User: How can a nanobody grip a mostly helical site where acidic side chains crowd around a little nonpolar surface? The target is a STAS/SEC14 domain-containing protein from Halobacteria.

Target sequence: MSTRTTQTESVDGVPVECTAHDAFRVWDLRAWGGDVETLTAINEAWLDHHDEPGVVGTISVFPTDVIVDGELQSFISEGWNEAGEAAGLQYLAIVGSGLASRAVKQQMTVPDLTVEVFREVEPAVEWLDEQTA

Starting nanobody: QVQLVETGGGLVQAGGSLRLSCAASGNLSSIKIMGWFRQAPGKQRELVAAITRNGNTKYADSVKGRFTISRDNTKGSVYLQMNSLKPEDTAVYYCAAGTFGFSERFVAYWGRGTQVTVSS

Co-folded model of the target and the binder:
């Protein structure tokens, strides 16, 4: 069990929170309304936090009230593939239910990336703690 | 607003070397990735090399081992050392800057391009 201090910060200009762990970040997207302009700003902020030595993992918590159709799925996965490859991301946990989470997982192409889907945040944090211990 | 200005292009014989430079100016605070694309006549523009602020790099397979990208974060400059040049490297080379991604769709700023011609 990690005794590491965590910090949660709001991301300027976008309705998301980022919680910092030693080797990964948790991105809570549940207040995101599904628009691509906000997602672009989220991706920019994400890379700023992940282009950092020792940060190898991310948890993305999907909103439950947003319909993620095929076009939005493609936009999400393309952006995450670009930013993830740039940062050298090794672990991605997607927290959410339904087909959209699995569809995004299937579209991830970052080299050497391990992707898992979870229903709840806590198991995803435990998984990343194990991968990055 | 960001401006990108390329220098260092020209004519060189096969087997030779060139060094491209790109000077960035303006508000660089959002620029996380810089690098180079190229476009040969009749071909799609393609990624050559990219580098992040922390030095993570990516290269096209066709240039690995021959080209080296580097970045001076203090000056906002990016450089492409091109060794062992081949006629197939002939193209217009574009400096590019991105905020989170570097495929052509996600490039935020482009330079005007500089011609590199490799003669056999």

Reply: It must offset the cost of pulling water away from those carboxylates. Initially, its CDR1 lies against target Leu47 and Asp48, CDR2 around target Asp51 and Glu85, and CDR3 across target Glu44, Glu78 and Glu82. Numbering is sequential along each chain, not by an antibody scheme. All structures and binding effects here are computed predictions, not experimental findings.

User: What does Gly101→Glu/Arg105→Asn do in CDR3?

Reply: Predicted affinity falls sharply, and no reliable pose emerges. Gly101 grazes target Glu82, while Arg105 forms a salt bridge with target Glu78. Adding an acid and removing a cation probably makes this surface repulsive.

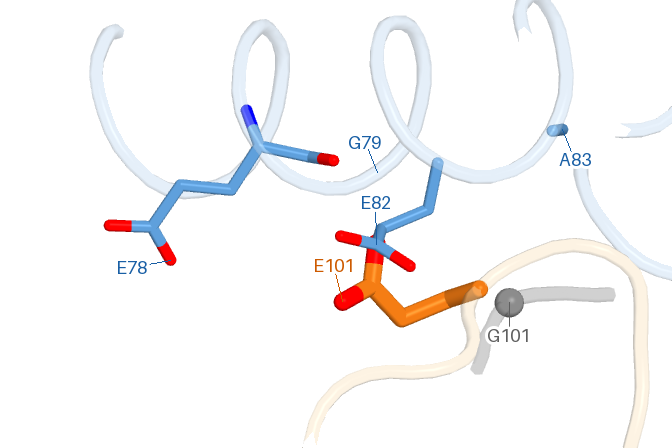
Gly101→Glu, overlaid on the earlier pose near target Glu78 and Glu82, with the old side chain gray, the new orange and target residues blue. These views use one predicted model apiece and draw its polar contacts as dashes; the discussion ignores those that don't recur across predictions.

User: And Arg53→Ser in CDR2 with Phe102→Ile in CDR3?

Reply: The modelled interface deteriorates badly, leaving placement uncertain. The original residues hydrogen-bond through their backbones to target Asp51 and Glu82, respectively. Such bonds could survive replacement, so the contacts don't explain the loss.

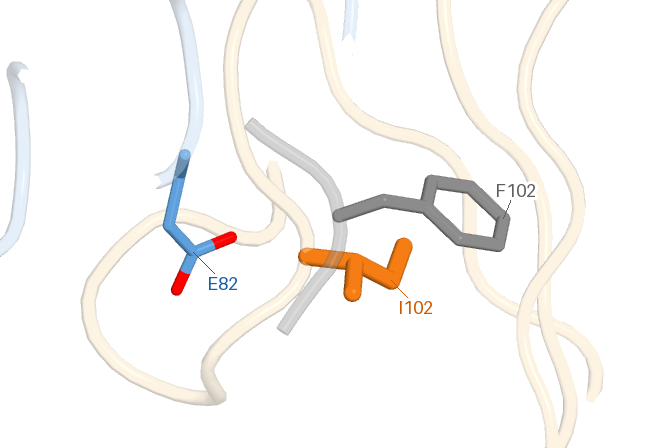
Phe102→Ile beside target Glu82.

User: What about Phe100→Ser/Phe106→Ile in CDR3?

Reply: It greatly underperforms in silico, with no dependable pose. Phe100 covers target Thr40, Asn43, Glu44, Gly79 and Ala83; Phe106 rests against target Glu78 and Glu82. Shrinking both probably sacrifices too much packing.

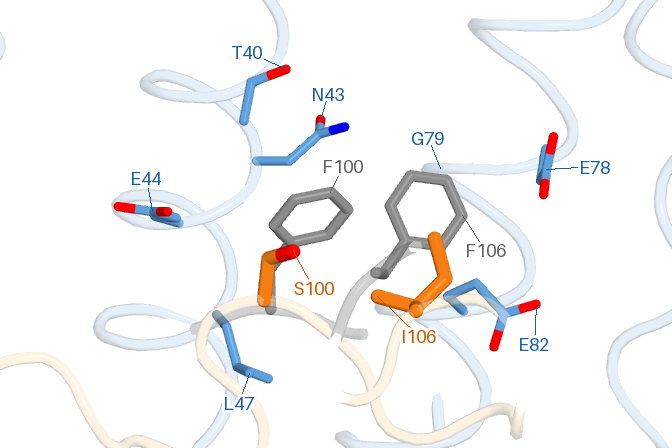
Phe100→Ser/Phe106→Ile near target Asn43, Glu44, Glu78 and Glu82.

User: How does Lys32→Arg in CDR1 fare with Phe100→Leu?

Reply: This step is expected to enhance affinity and becomes the current lead. Arg32 keeps lysine's contacts with target Leu47 and Asp48, adding a salt bridge to Asp48 and a hydrogen bond to the target's Glu44 backbone. Leu100 covers less than phenylalanine but retains target Asn43, Glu44 and Ala83. Binder Phe102 gains contact with target Glu85 and Ala86, while binder Ile33 eases off Leu47. Arginine's extra hydrogen-bond donors plausibly help, though neither replacement is isolated.

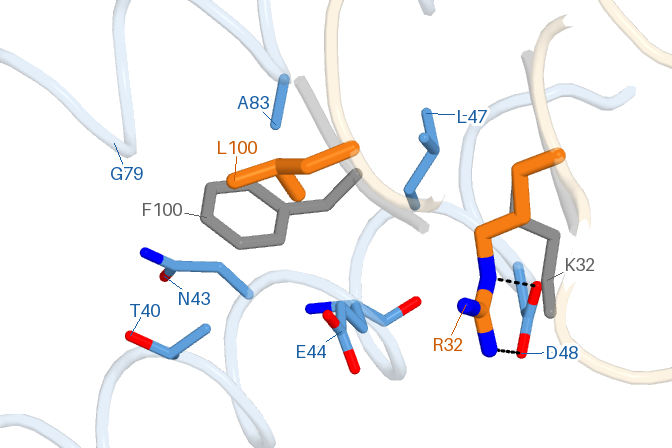
Lys32→Arg/Phe100→Leu among target Asn43, Glu44, Leu47, Asp48 and Ala83.

User: And Asn56→Ser in CDR2 with Phe106→Tyr?

Reply: Predicted affinity drops steeply, without a trustworthy pose. In the current lead, Asn56 hydrogen-bonds to the target's Ala86 backbone and Phe106 touches target Glu82. Serine may be too short, or tyrosine's hydroxyl awkward to accommodate.

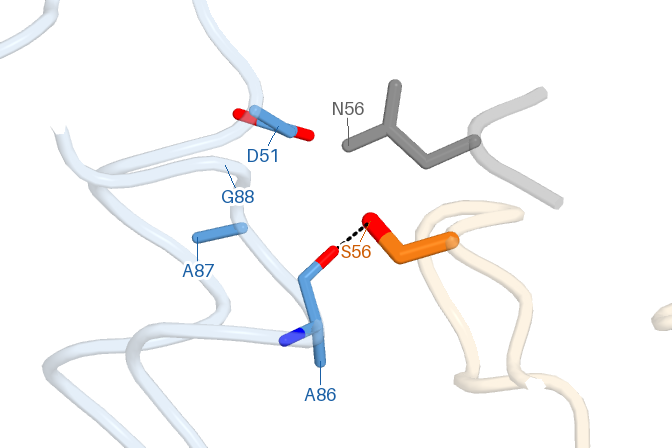
Asn56→Ser near target Asp51, Ala86 and Ala87.

User: What happens with Asn56→Arg/Arg105→Lys?

Reply: The modelled interface improves, and both replacements join the current lead. Arg56 trades the bond to target Ala86 for one to the Ala87 backbone, and lies against target Ala87 and Gly88. Lys105 preserves the salt bridge to target Glu78 and adds packing there. Greater reach and another positive charge may suit this site.

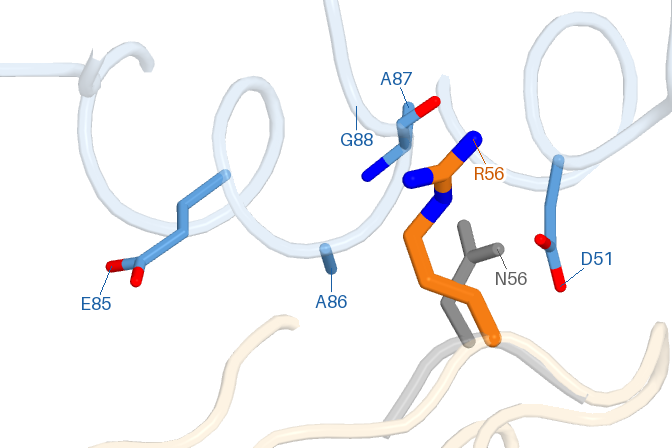
Asn56→Arg near target Ala86, Ala87 and Gly88.

User: How about Arg32→Lys with Ser103→Ala in CDR3?

Reply: It underperforms in silico by a wide margin. Lysine still pairs with target Asp48 but loses arginine's contacts with target Glu44, which now include a salt bridge. Ala103 keeps the backbone bond to target Glu82 but lacks serine's hydroxyl bond. Binder Thr52 and Asn54 also lose hydrogen bonds to target Asp51, suggesting a wider loosening.

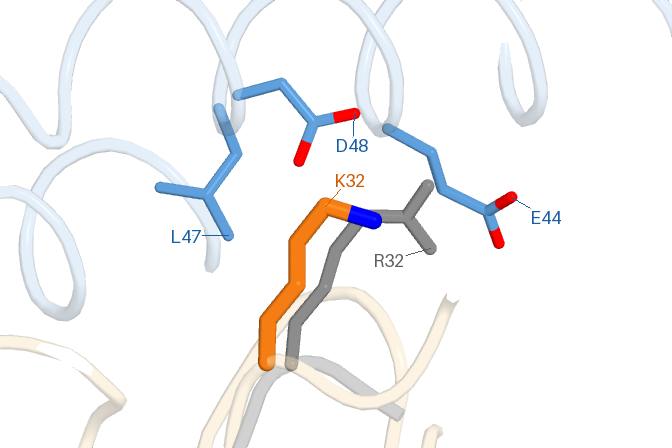
Arg32→Lys beside target Glu44, Leu47 and Asp48.

User: And Asn54→Asp/Arg56→Phe in CDR2?

Reply: This is expected to reduce affinity severely, and the pose becomes uncertain. Asn54 hydrogen-bonds with target Asp51, so aspartate probably sets like charges together. Phenylalanine also lacks the donors that arginine offers the target's Ala87 backbone.

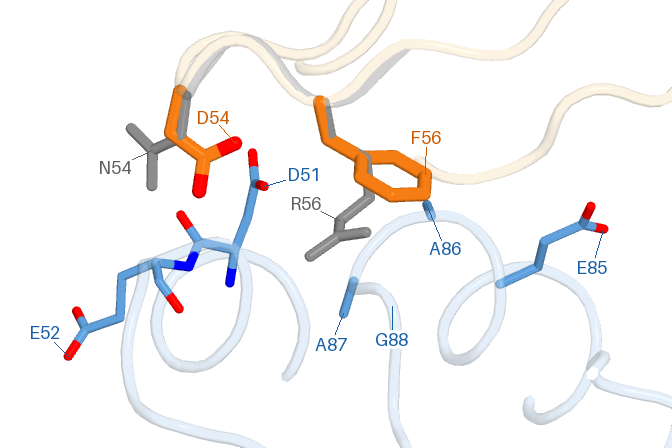
Asn54→Asp/Arg56→Phe, overlaid on the earlier pose near target Asp51 and Ala87.

User: What does Arg56→Gln/Ser103→Thr do?

Reply: Predicted affinity plunges, with no convincing placement. Glutamine removes the charge near target Ala87 and Gly88. Threonine keeps a hydroxyl, but its methyl might disturb the hydrogen bonding to target Glu82.

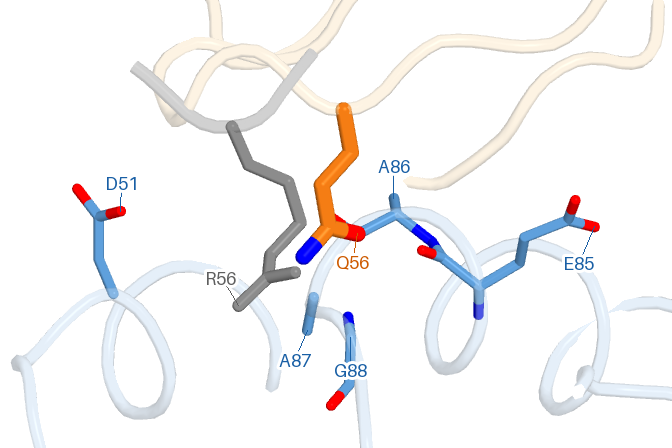
Arg56→Gln near target Ala87 and Gly88.

User: And Ile33→Phe in CDR1 with Leu100→Pro?

Reply: The modelled interface deteriorates greatly, and no clear pose remains. Ile33 only brushes target Leu47 and Ala86, yet a ring may not fit there. Proline could bend CDR3 and forfeit leucine's packing against target Asn43, Glu44 and Ala83.

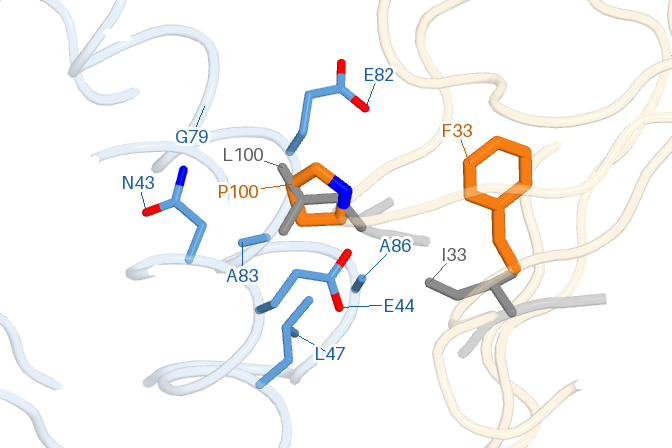
Ile33→Phe/Leu100→Pro near target Glu44, Leu47, Ala83 and Ala86.

User: What about Ser30→Arg in CDR1 with Asn54→Ala?

Reply: Predicted affinity rises, making this the current lead. Ser30 has no lasting target contact, whereas Arg30 forms a salt bridge with target Glu44. Ala54 gives up the bond to the target's Asp51 backbone but keeps its own backbone bond and packing with that residue. Binder Thr52 and Arg53 gain contacts with Asp51 too. The new ion pair, a snugger CDR2 or both could be responsible.

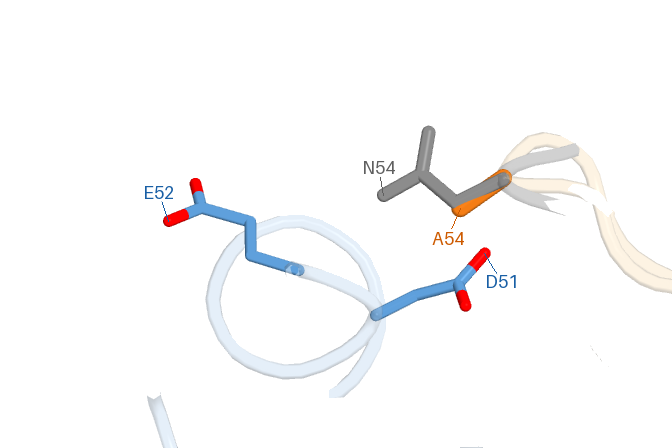
Asn54→Ala beside target Asp51 and Glu52.

User: How does Arg32→Leu/Arg56→Lys fare?

Reply: It heavily underperforms in silico. Leu32 still touches target Leu47 and Asp48 but loses the salt bridges to target Glu44 and Asp48, and the Glu44 backbone bond. Lys56 leaves target Gly88 while bonding to the target's His50 and Ala87 backbones. Those bonds and some new packing elsewhere apparently cannot compensate.

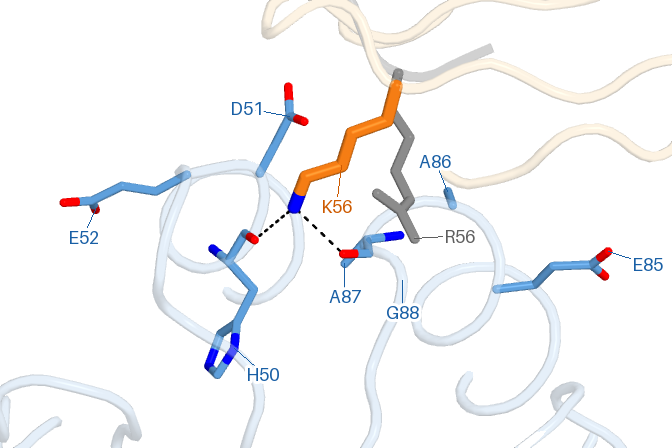
Arg56→Lys near target His50, Ala87 and Gly88.

User: And Leu100→Tyr/Phe102→Pro?

Reply: The modelled interface deteriorates. Tyr100 reaches target Leu47 but gives up leucine's present contacts with target Glu82 and Ala83. Pro102 touches Glu82 but has no backbone NH to bond with it, and loses phenylalanine's packing on target Glu85 and Ala86. Either change could weaken CDR3's hold.

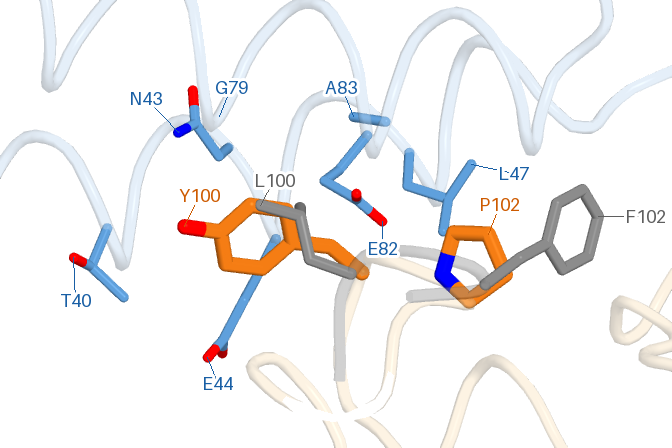
Leu100→Tyr/Phe102→Pro near target Leu47, Glu82 and Ala83.

User: What does Ile33→Val/Gly101→Ala do?

Reply: Predicted affinity falls a long way, with no settled pose. Ile33 only skims target Leu47 and Ala86, and Gly101 target Glu82 and Ala86, so contacts explain little. Loop shape may depend on these residues.

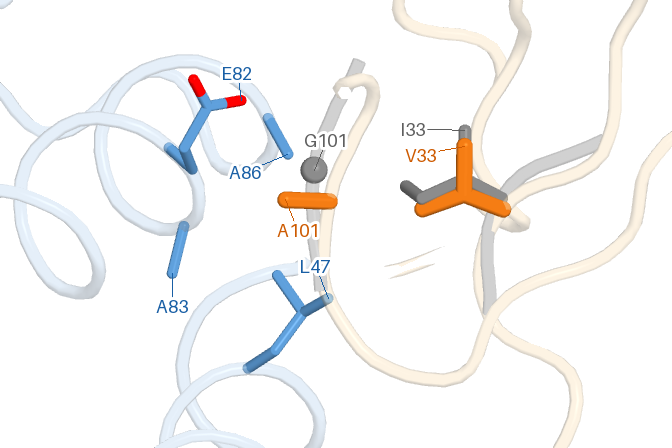
Ile33→Val/Gly101→Ala near target Leu47, Glu82 and Ala86.

User: And Ile33→Ser/Leu100→Gly?

Reply: This is expected to reduce affinity greatly, and placement is unreliable. Glycine removes the side chain spanning target Asn43, Glu44, Gly79, Glu82 and Ala83. Serine may also strip nonpolar support from beside target Leu47.

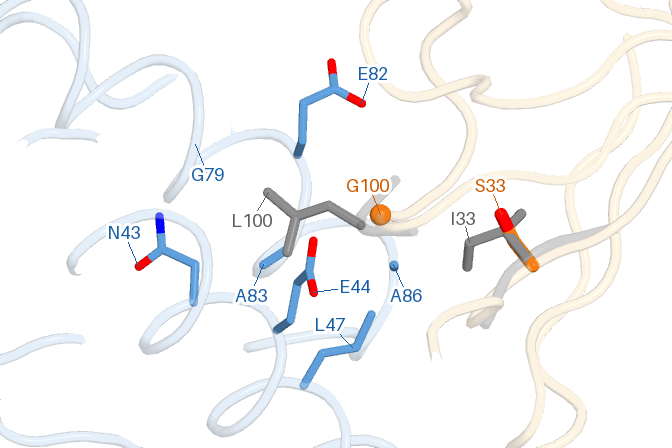
Ile33→Ser/Leu100→Gly, overlaid on the earlier pose near target Glu44, Leu47 and Ala83.

User: What about Arg56→Gly/Gly101→Asp?

Reply: It underperforms drastically in silico, yielding no credible pose. Gly56 has no side chain to cover target Ala87 and Gly88, and Asp101 would sit near target Glu82, making repulsion a likely contributor.

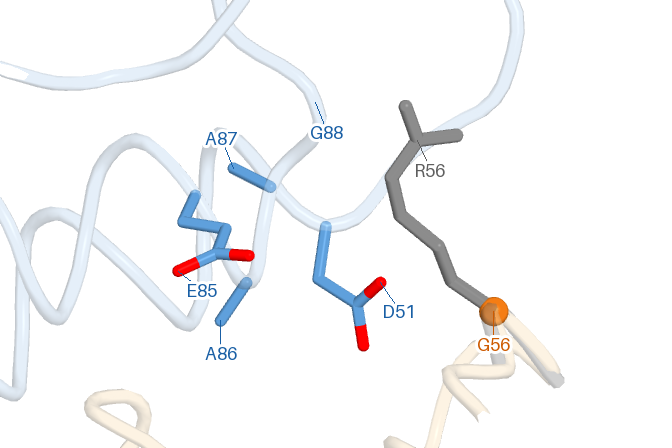
Arg56→Gly, overlaid on the earlier pose near target Ala87 and Gly88.

User: And Thr52→Ser in CDR2 with Phe106→Ile?

Reply: The modelled interface deteriorates substantially. Ser52 keeps the hydrogen bond to target Asp51 but loses threonine's packing against Asp51 and Ala86. Ile106 retains target Glu82 but not Glu78. Binder Lys58 and Phe102 also lose packing around target Glu85, suggesting a looser overall fit.

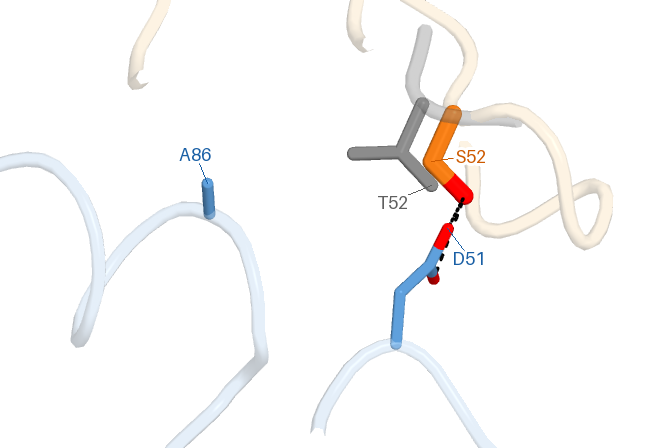
Thr52→Ser beside target Asp51 and Ala86.

User: What happens with Arg32→Asn/Thr52→Asn?

Reply: Predicted affinity falls steeply, and the pose is unresolved. Asn32 cannot replace arginine's salt bridges to target Glu44 and Asp48, while Asn52 may fit poorly between target Asp51 and Ala86.

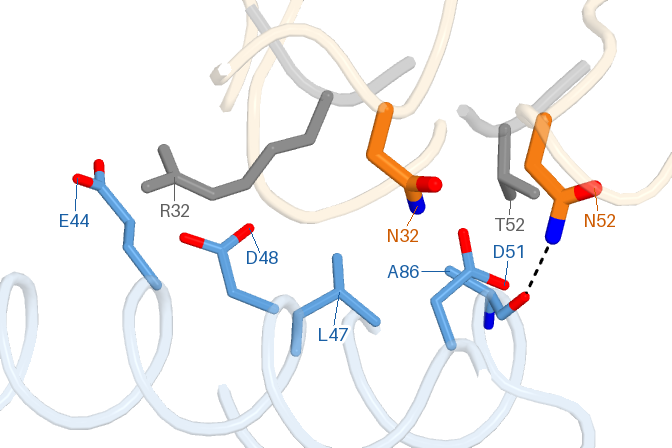
Arg32→Asn/Thr52→Asn near target Glu44, Asp48, Asp51 and Ala86.

User: Which design is best overall?

Reply: The one carrying Ser30→Arg/Lys32→Arg/Asn54→Ala/Asn56→Arg/Phe100→Leu/Arg105→Lys. It far outperforms the start in silico, with a confidently modelled interface.

Final nanobody: QVQLVETGGGLVQAGGSLRLSCAASGNLSRIRIMGWFRQAPGKQRELVAAITRAGRTKYADSVKGRFTISRDNTKGSVYLQMNSLKPEDTAVYYCAAGTLGFSEKFVAYWGRGTQVTVSS

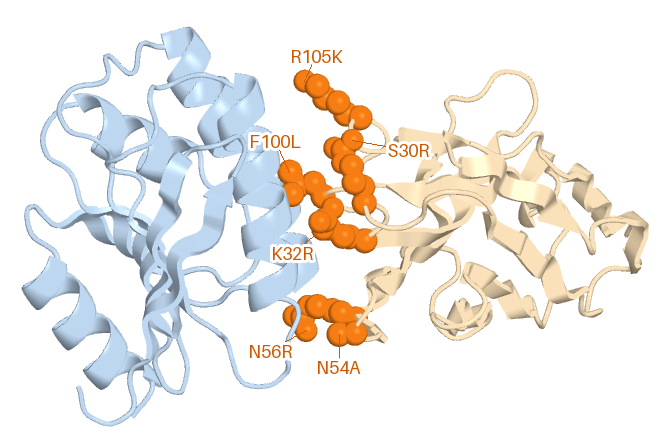
The whole final complex, with the target pale blue, the binder pale orange and side chains that differ from the start as orange spheres.

User: So what does this target want from a binder?

Reply: The predictions favor long cations facing its acids: binder Arg30 and Arg32 at target Glu44, Arg32 and Arg53 at Asp48, Lys58 at Glu85, and Lys105 at Glu78. They also favor binder Arg56 over target Ala87 and Gly88.

Small hydroxyl side chains supply hydrogen bonds: binder Thr52 to target Asp51, Thr99 to Glu44, and Ser103 to Glu82. The backbones of binder residues 53 and 54 hold Asp51, and those of 102 and 103 hold Glu82. Nonpolar packing comes from binder Leu100 between the target's helices, Phe102 on Glu85 and Ala86, and Phe106 on Glu78 and Glu82.

The predictions disfavor added acids, proline at binder positions 100 or 102, very small residues at 100, and giving up Arg32, Arg56, Phe106 or the lightly contacting Ile33 and Gly101. Because replacements always come in pairs, each single-position preference remains an inference.